Reading binder swaps against a GIY-YIG domain-containing protein

The target is a GIY-YIG domain-containing protein with this sequence: MSEQTSIWFLYVIRTAKQSLYTGITTDVQRRLRQHQNNKGAKHLKGHQDLKVVYQVKVGGRSLALKLEYRIKHLSKKDKEALIIQSPDLNNLLKLLDK

The starting design is an 89-residue minibinder: QIFSEQQILDLAENLRDLVEEFFDDPNISLDEVERELRKFLENEPYSSAKRKVMINGKPVYMFLKDGVLYFEVNGSLYRVKDGFLIRVQ

Computed backbone of the complex, before any changes:
């Protein structure tokens, strides 16, 4: 399937316990509701006050997957710094030294 | 079950998350999960046979029962509803 038929976003969710979850999706609002309603999601289990603390439009799925991987491997400190900066795609790519 | 493209993508993400959590492996490929899920659905539209699928070296069992898709991961059983995973056992 062509990446050009869907627009992908990268997002970060903060839990009530202050942990961070990184994901990609084509619809951030729908995905957030799924996490809030899906009691089977182990690392998000029991978190009713999930909040999207960062999102960015990426475009293609391939790039979104690369960015998701890179952000998942950031330290908590570096993820928090990323959230504060709230970069657009171009600045995110510069931060991660692609 | 018949899944829309968006439901398949959401299901792949949910299954990827589940496998990452159960096996403590944060690097499960979403592409691999989606590919194996699509392959199962294309090849097993009417089969109830439980299939062992290896995803990044982790066993995931998939089967259809009465038109409902199930996953078994690390001994826990989930059924699929509207792209969500619902624990059964």
């Amino acid at each position: 399937m062509s990446e050009q038929t869907s627009i992908w976003f990268l997002y970060v969710i903060r839990t009530a316990k202050q942990s961070l979850y990184t994901g990609i999706t084509t619809d951030v609002q729908r995905r957030l509701r799924q996490h809030q309603n899906n009691k089977g999601a182990k690392h998000l289990k029991g978190h009713q006050d999930l909040k999207v603390v960062y999102q960015v439009k990426v475009g293609g799925r391939s790039l979104a997957l690369k960015l998701e991987y890179r952000i998942k491997h950031l330290s908590k400190k570096d993820k928090e710094a990323l959230i504060i900066q709230s970069p657009d795609l171009n600045n995110l790519l510069k931060l991660l030294d692609k | 079950q018949i899944f829309s493209e968006q439901q398949i993508l959401d299901l792949a993400e949910n299954l990827r998350d589940l496998v990452e959590e159960f096996f403590d492996d944060p690097n499960i490929s979403l592409d691999e999960v989606e590919r194996e899920l699509r392959k199962f659905l294309e090849n097993e539209p009417y089969s109830s046979a439980k299939r062992k699928v290896m995803i990044n070296g982790k066993p995931v069992y998939m089967f259809l029962k009465d038109g409902v898709l199930y996953f078994e991961v690390n001994g826990s059983l989930y059924r699929v509803k509207d792209g969500f995973l619902i624990r059964v056992q």

Every structure here, and every gain, loss or tie in binding, is a computed estimate rather than a measurement.

Is swapping Q6F and E34R into the starting binder expected to enhance or reduce affinity?

Result: It is expected to reduce it, so the starting design remains the reference, the best design so far. Binder Q6, in the first helix, only grazes target T26 and R30, while binder E34, in the second, forms a salt bridge with target R61. Arginine there would put like charges together, a plausible cause, though this candidate yields no reliable pose to inspect.

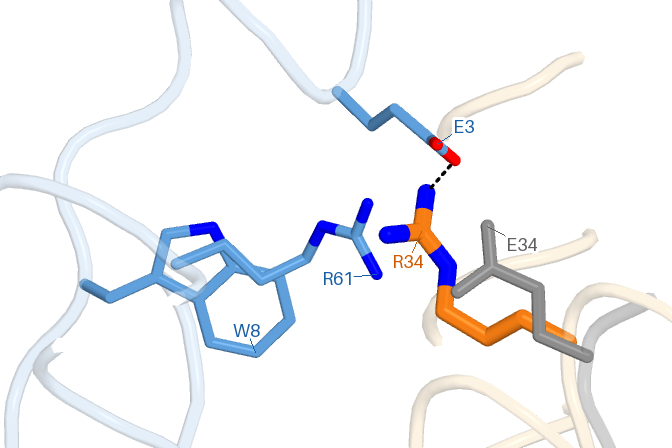
E34R near target E3, W8 and R61, with the old side chain in gray, the new one in orange and target residues in blue. Each close-up shows one of several predicted models, with close polar atoms joined by dashes; the text goes by what most predictions agree on, which may be fewer bonds.

Should we expect D17K, L30Y and D31F to boost binding?

Result: No, a decline is predicted, and the binder's placement becomes uncertain. In the reference, first-helix D17 hydrogen-bonds to target Y21, rests against it and pairs with target R31. On the second helix, L30 touches target I24 and D31 pairs with target R61. Losing acids beside arginines probably hurts, but no single swap can be blamed.

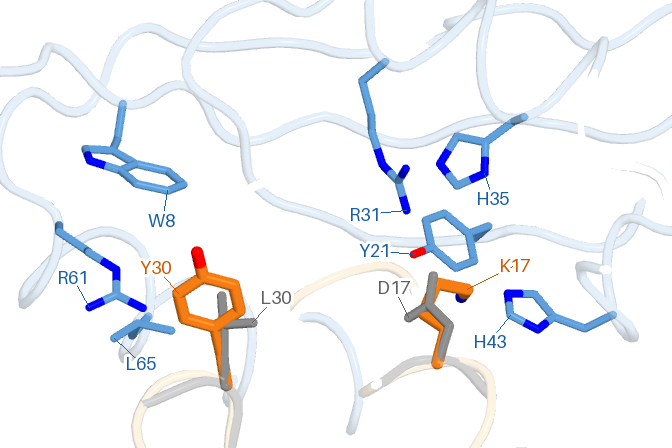
D17K and L30Y laid onto the reference pose, with target residues including Y21, R31, R61 and L65.

Does combining D10V, E21L and N27S improve binding, or is it a liability?

Result: It is a predicted liability, with no dependable pose. On the binder's first helix, D10 forms a salt bridge with target R30 and a hydrogen bond with target Q34, and E21 leans on target H43. Loop residue N27 meets target Y69 and H73. Valine cannot make aspartate's polar bonds and serine may fall short of asparagine's reach, so either could contribute.

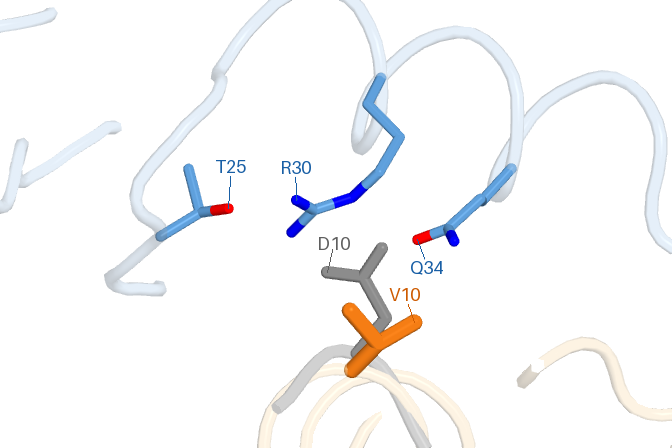
D10V beside target T25, R30 and Q34.

What would you expect D10R and E34M to do to the strength of binding, if anything?

Result: They probably weaken it, and the modelled complex is unreliable. The swaps remove the acids that pair with target R30 and R61. Methionine offers no charge, and arginine would be expected to repel R30.

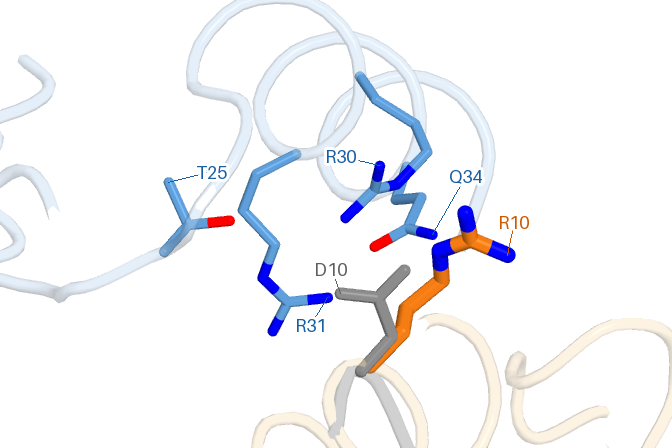
D10R laid onto the reference pose, near target T25, R30, R31 and Q34.

What consequence do D17A, L18Q and F84L have for binding?

Result: Predicted binding becomes weaker, with no clear docking position. Alanine cannot reproduce binder D17's bonds to target Y21 and R31. Leucine shrinks the surface that F84, on the binder's fifth strand, lays against target Q34 and N38. Binder L18 has no lasting target contact, though a polar replacement might unsettle its helix.

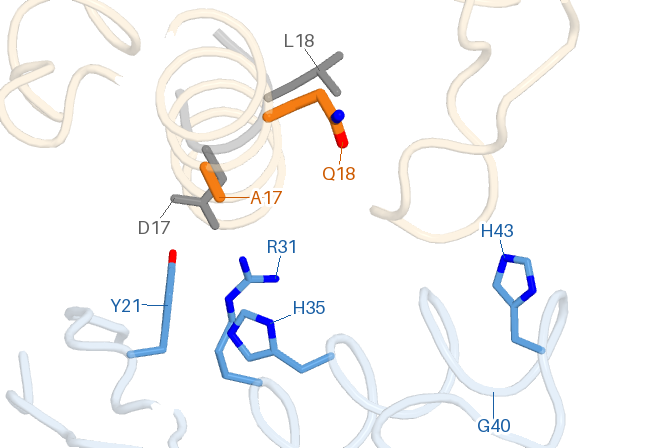
D17A and L18Q, with target Y21, R31, H35, G40 and H43.

Does E34K weaken or strengthen the binder's grip on the target?

Result: It weakens the predicted grip and leaves the pose in doubt. This swap stands alone, so the loss belongs to binder position 34. Lysine, arginine and methionine all give up the salt bridge to target R61, which suggests that the negative charge matters.

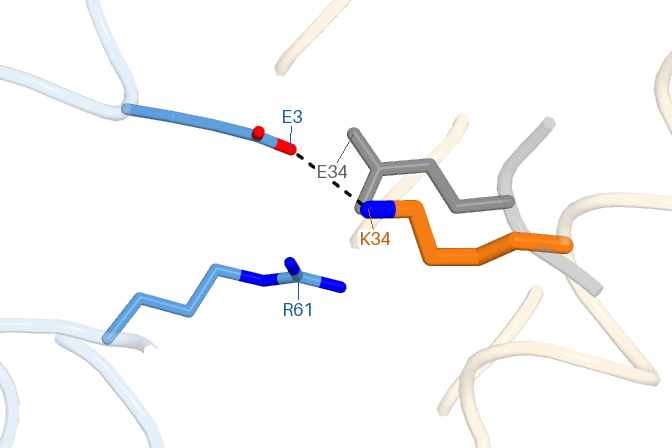
E34K near target E3 and R61.

Are R16Y, D17N and E20N expected to enhance or reduce affinity?

Result: They are expected to reduce it, and no trustworthy pose emerges. In the reference, these first-helix residues form salt bridges: R16 with target E68, D17 with target R31 and E20 with target K72. Tyrosine would relieve the like-charge pairing of binder R16 and target K72, but the lost attractions seem to outweigh that.

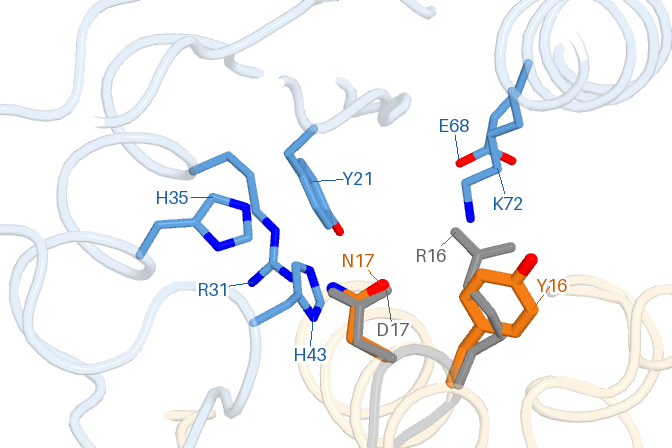
D17N and R16Y laid onto the reference pose, with target residues including Y21, R31, E68 and K72.

Should we expect E21Y and D31N to boost binding?

Result: Yes, a boost is predicted, and this candidate becomes the reference. Binder E21 touches target H43, whereas the broad tyrosine ring lies against both K42 and H43. Binder N31 keeps hold of target R61 through a hydrogen bond in place of the salt bridge.

The pose also shifts. Binder N14 gains a hydrogen bond to the backbone of target K39, and binder F84 settles against that residue. Binder D17 trades its packing on target Y21 for A41. The ring is a tempting explanation, but the swaps and the shift come together.

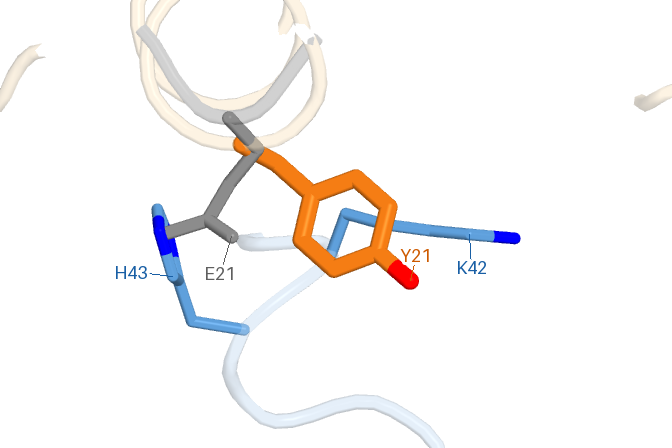
E21Y beside target K42 and H43.

Does pairing Y21S with F84E improve binding, or is it a liability?

Result: It is a large predicted liability, without a credible pose. The binder loses the ring that covers target K42 and H43, along with the one against target Q34 and K39. Serine is tiny and glutamate is charged, so lost nonpolar contact is a reasonable inference.

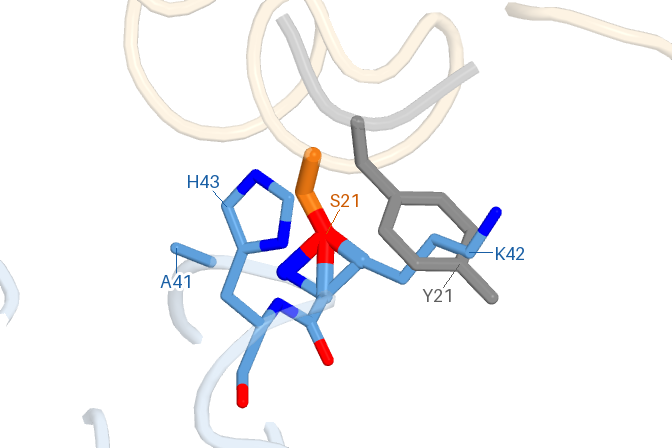
Y21S near target A41, K42 and H43.

What would you expect Q6H, L9M and E20Y to do to the strength of binding?

Result: They probably weaken it greatly, and the binder finds no convincing position. In the reference, Q6 only brushes target T26 and R30, and its helix neighbor L9 only brushes target R61. Binder E20 has a salt bridge to target K72 at stake, making its loss the likeliest, though unproven, cause.

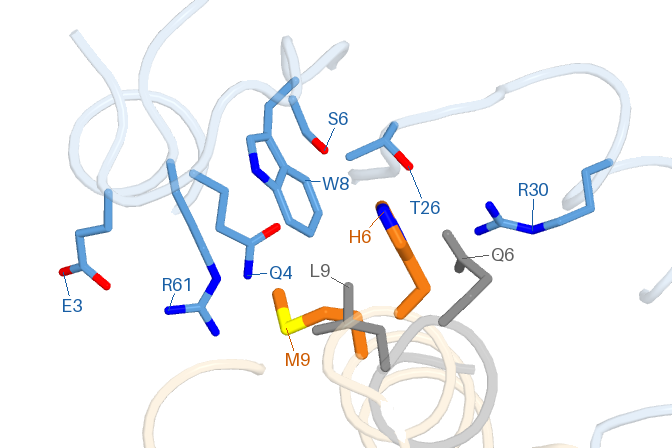
L9M and Q6H, with target residues including W8, T26, R30 and R61.

What consequence do E13R, N14S and N27R have for binding?

Result: Predicted binding becomes much weaker, and the pose is unresolved. Binder E13 and N14, in the first helix, both bond to target R31, with N14 also reaching the backbone of target K39. Binder N27 hydrogen-bonds to target H73. An arginine at 13 would face another arginine, and the other swaps may disrupt the hydrogen bonds.

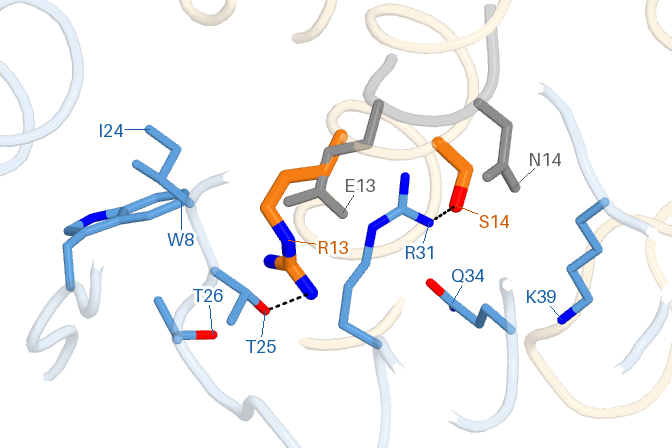
E13R and N14S, with target residues including T25, R31, Q34 and K39.

Does E13L weaken or strengthen the binder's grip?

Result: It greatly strengthens the predicted grip, giving a new reference. The salt bridge to target R31 disappears, but leucine packs against target T25 and R31, and its backbone accepts a hydrogen bond from R31. Arginine has a nonpolar stem as well as a charged tip, and binder D17 is available to pair with the tip. Position 13 apparently gains more from close packing than from charge.

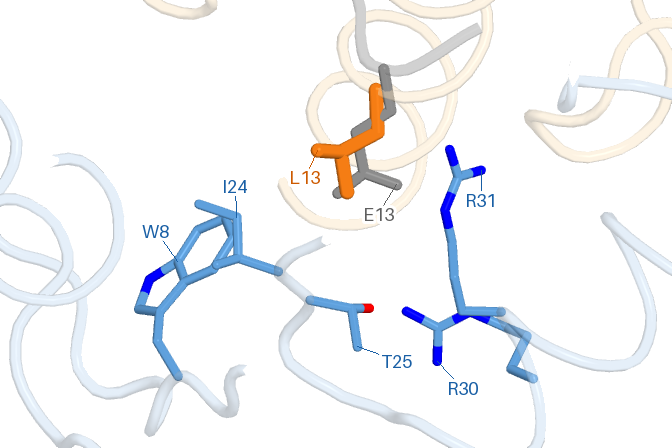
E13L among target W8, I24, T25, R30 and R31.

Are D17M and L30K expected to enhance or reduce affinity?

Result: They are expected to reduce it sharply, with no reliable pose. Methionine cannot keep binder D17's polar bonds to target Y21 and R31. Binder L30 now rests on target R61 and L65, where lysine's positive charge would probably fit poorly.

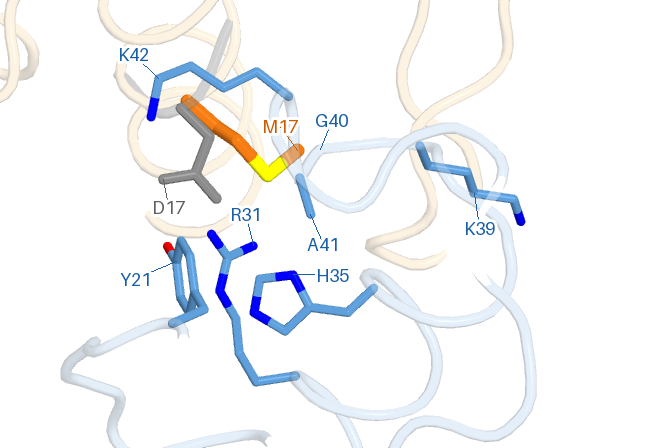
D17M laid onto the reference pose, with target residues including Y21, R31, H35 and A41.

Should we expect N14D, N27D and I86E to boost binding?

Result: Yes, a boost is predicted, and the reference takes on all three swaps. Binder N14 hydrogen-bonds to target R31 and touches G40, whereas D14 forms a salt bridge with R31 and hydrogen bonds with target Q34 and N38. Binder D27 keeps the bond to target H73 and adds packing on Y69. Position 86, on the fifth strand, goes from no lasting contact to grazing target K39. Binder Q6 also gains a hydrogen bond to target R30. Extra negative charge plausibly suits this basic surface, although each swap's share is unknown.

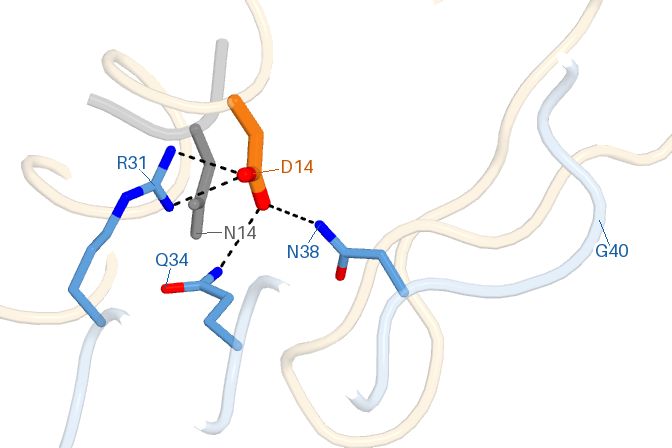
N14D beside target R31, Q34, N38 and G40.

Does L30F improve binding, or is it a liability?

Result: Neither; it is predicted to be about neutral, so the reference keeps leucine. The ring extends contact from target L65 to W8 and R61. Meanwhile, binder Q6 moves its hydrogen bond from target R30 to T26, and binder D10 replaces D14 in bonding to target Q34. The extra packing brings no clear net gain.

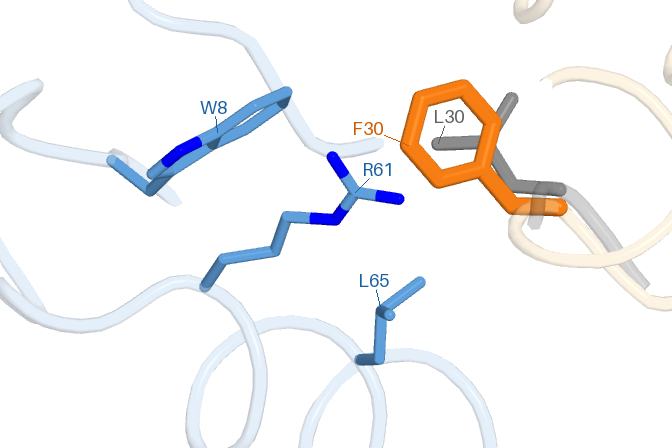
L30F against target W8, R61 and L65.

What would you expect S76K to do to the strength of binding, if anything?

Result: Probably almost nothing, and the reference stays. This position on the binder's fourth strand makes no steady contact with the target as either serine or lysine, which likely explains why a positive charge is tolerated.

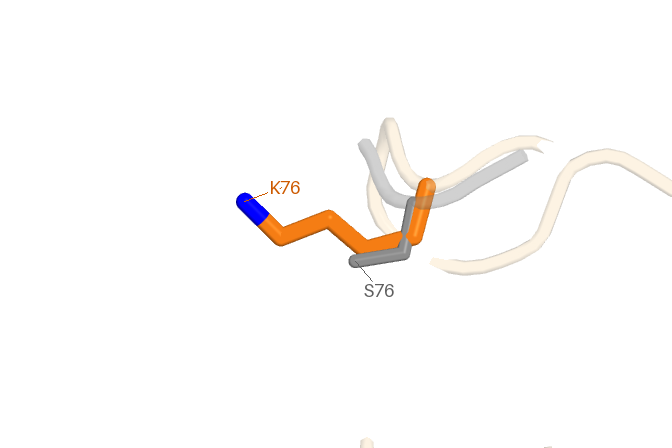
S76K, with no target residue close enough to be drawn.

The best design carries E13L, N14D, E21Y, N27D, D31N and I86E. It is predicted to bind far better than the start, with a confidently modelled interface, and has this sequence: QIFSEQQILDLALDLRDLVEYFFDDPDISLNEVERELRKFLENEPYSSAKRKVMINGKPVYMFLKDGVLYFEVNGSLYRVKDGFLERVQ

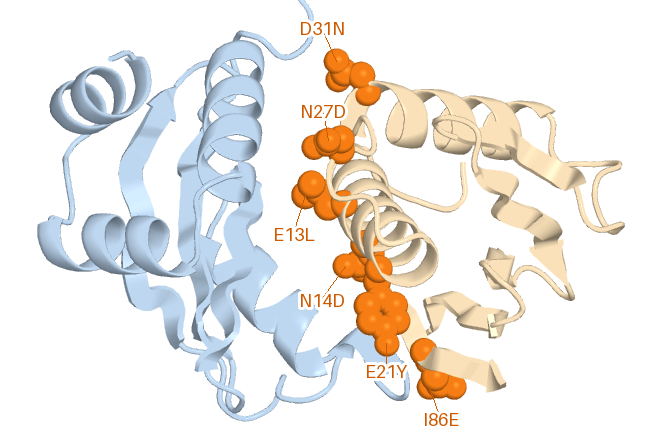
The whole final complex, with the target in pale blue, the binder in pale orange and side chains that differ from the start as orange spheres.

The predictions favor a binder that meets this target's basic residues with well-placed acids: D10 for target R30, D14 and D17 for target R31, E20 for target K72 and E34 for target R61. Binder R16 supplies the opposite charge for target E68. Among these, only position 34 is tested alone, although every candidate that replaces D10, D17 or E20 also fares worse.

They also favor a nonpolar side chain at binder position 13, where leucine against target R31 is the clearest single gain. The best design places aromatic rings at 21, against target K42 and H43, and at 84, against target Q34 and N37. Leucine or phenylalanine serves at 30, beside target L65. Short hydrogen-bonding side chains suit 27 and 31, facing target H73 and R61, while the backbone of binder L85 and R87 bonds to the target loop at N38 and K39.

The predictions discourage positive charges facing the target's arginines, stripping away the paired acids, and giving up both aromatic rings. Yet a salt bridge is not always worth keeping: the favored design lets those at binder positions 13 and 31 go, holding the same target residues through packing or a hydrogen bond.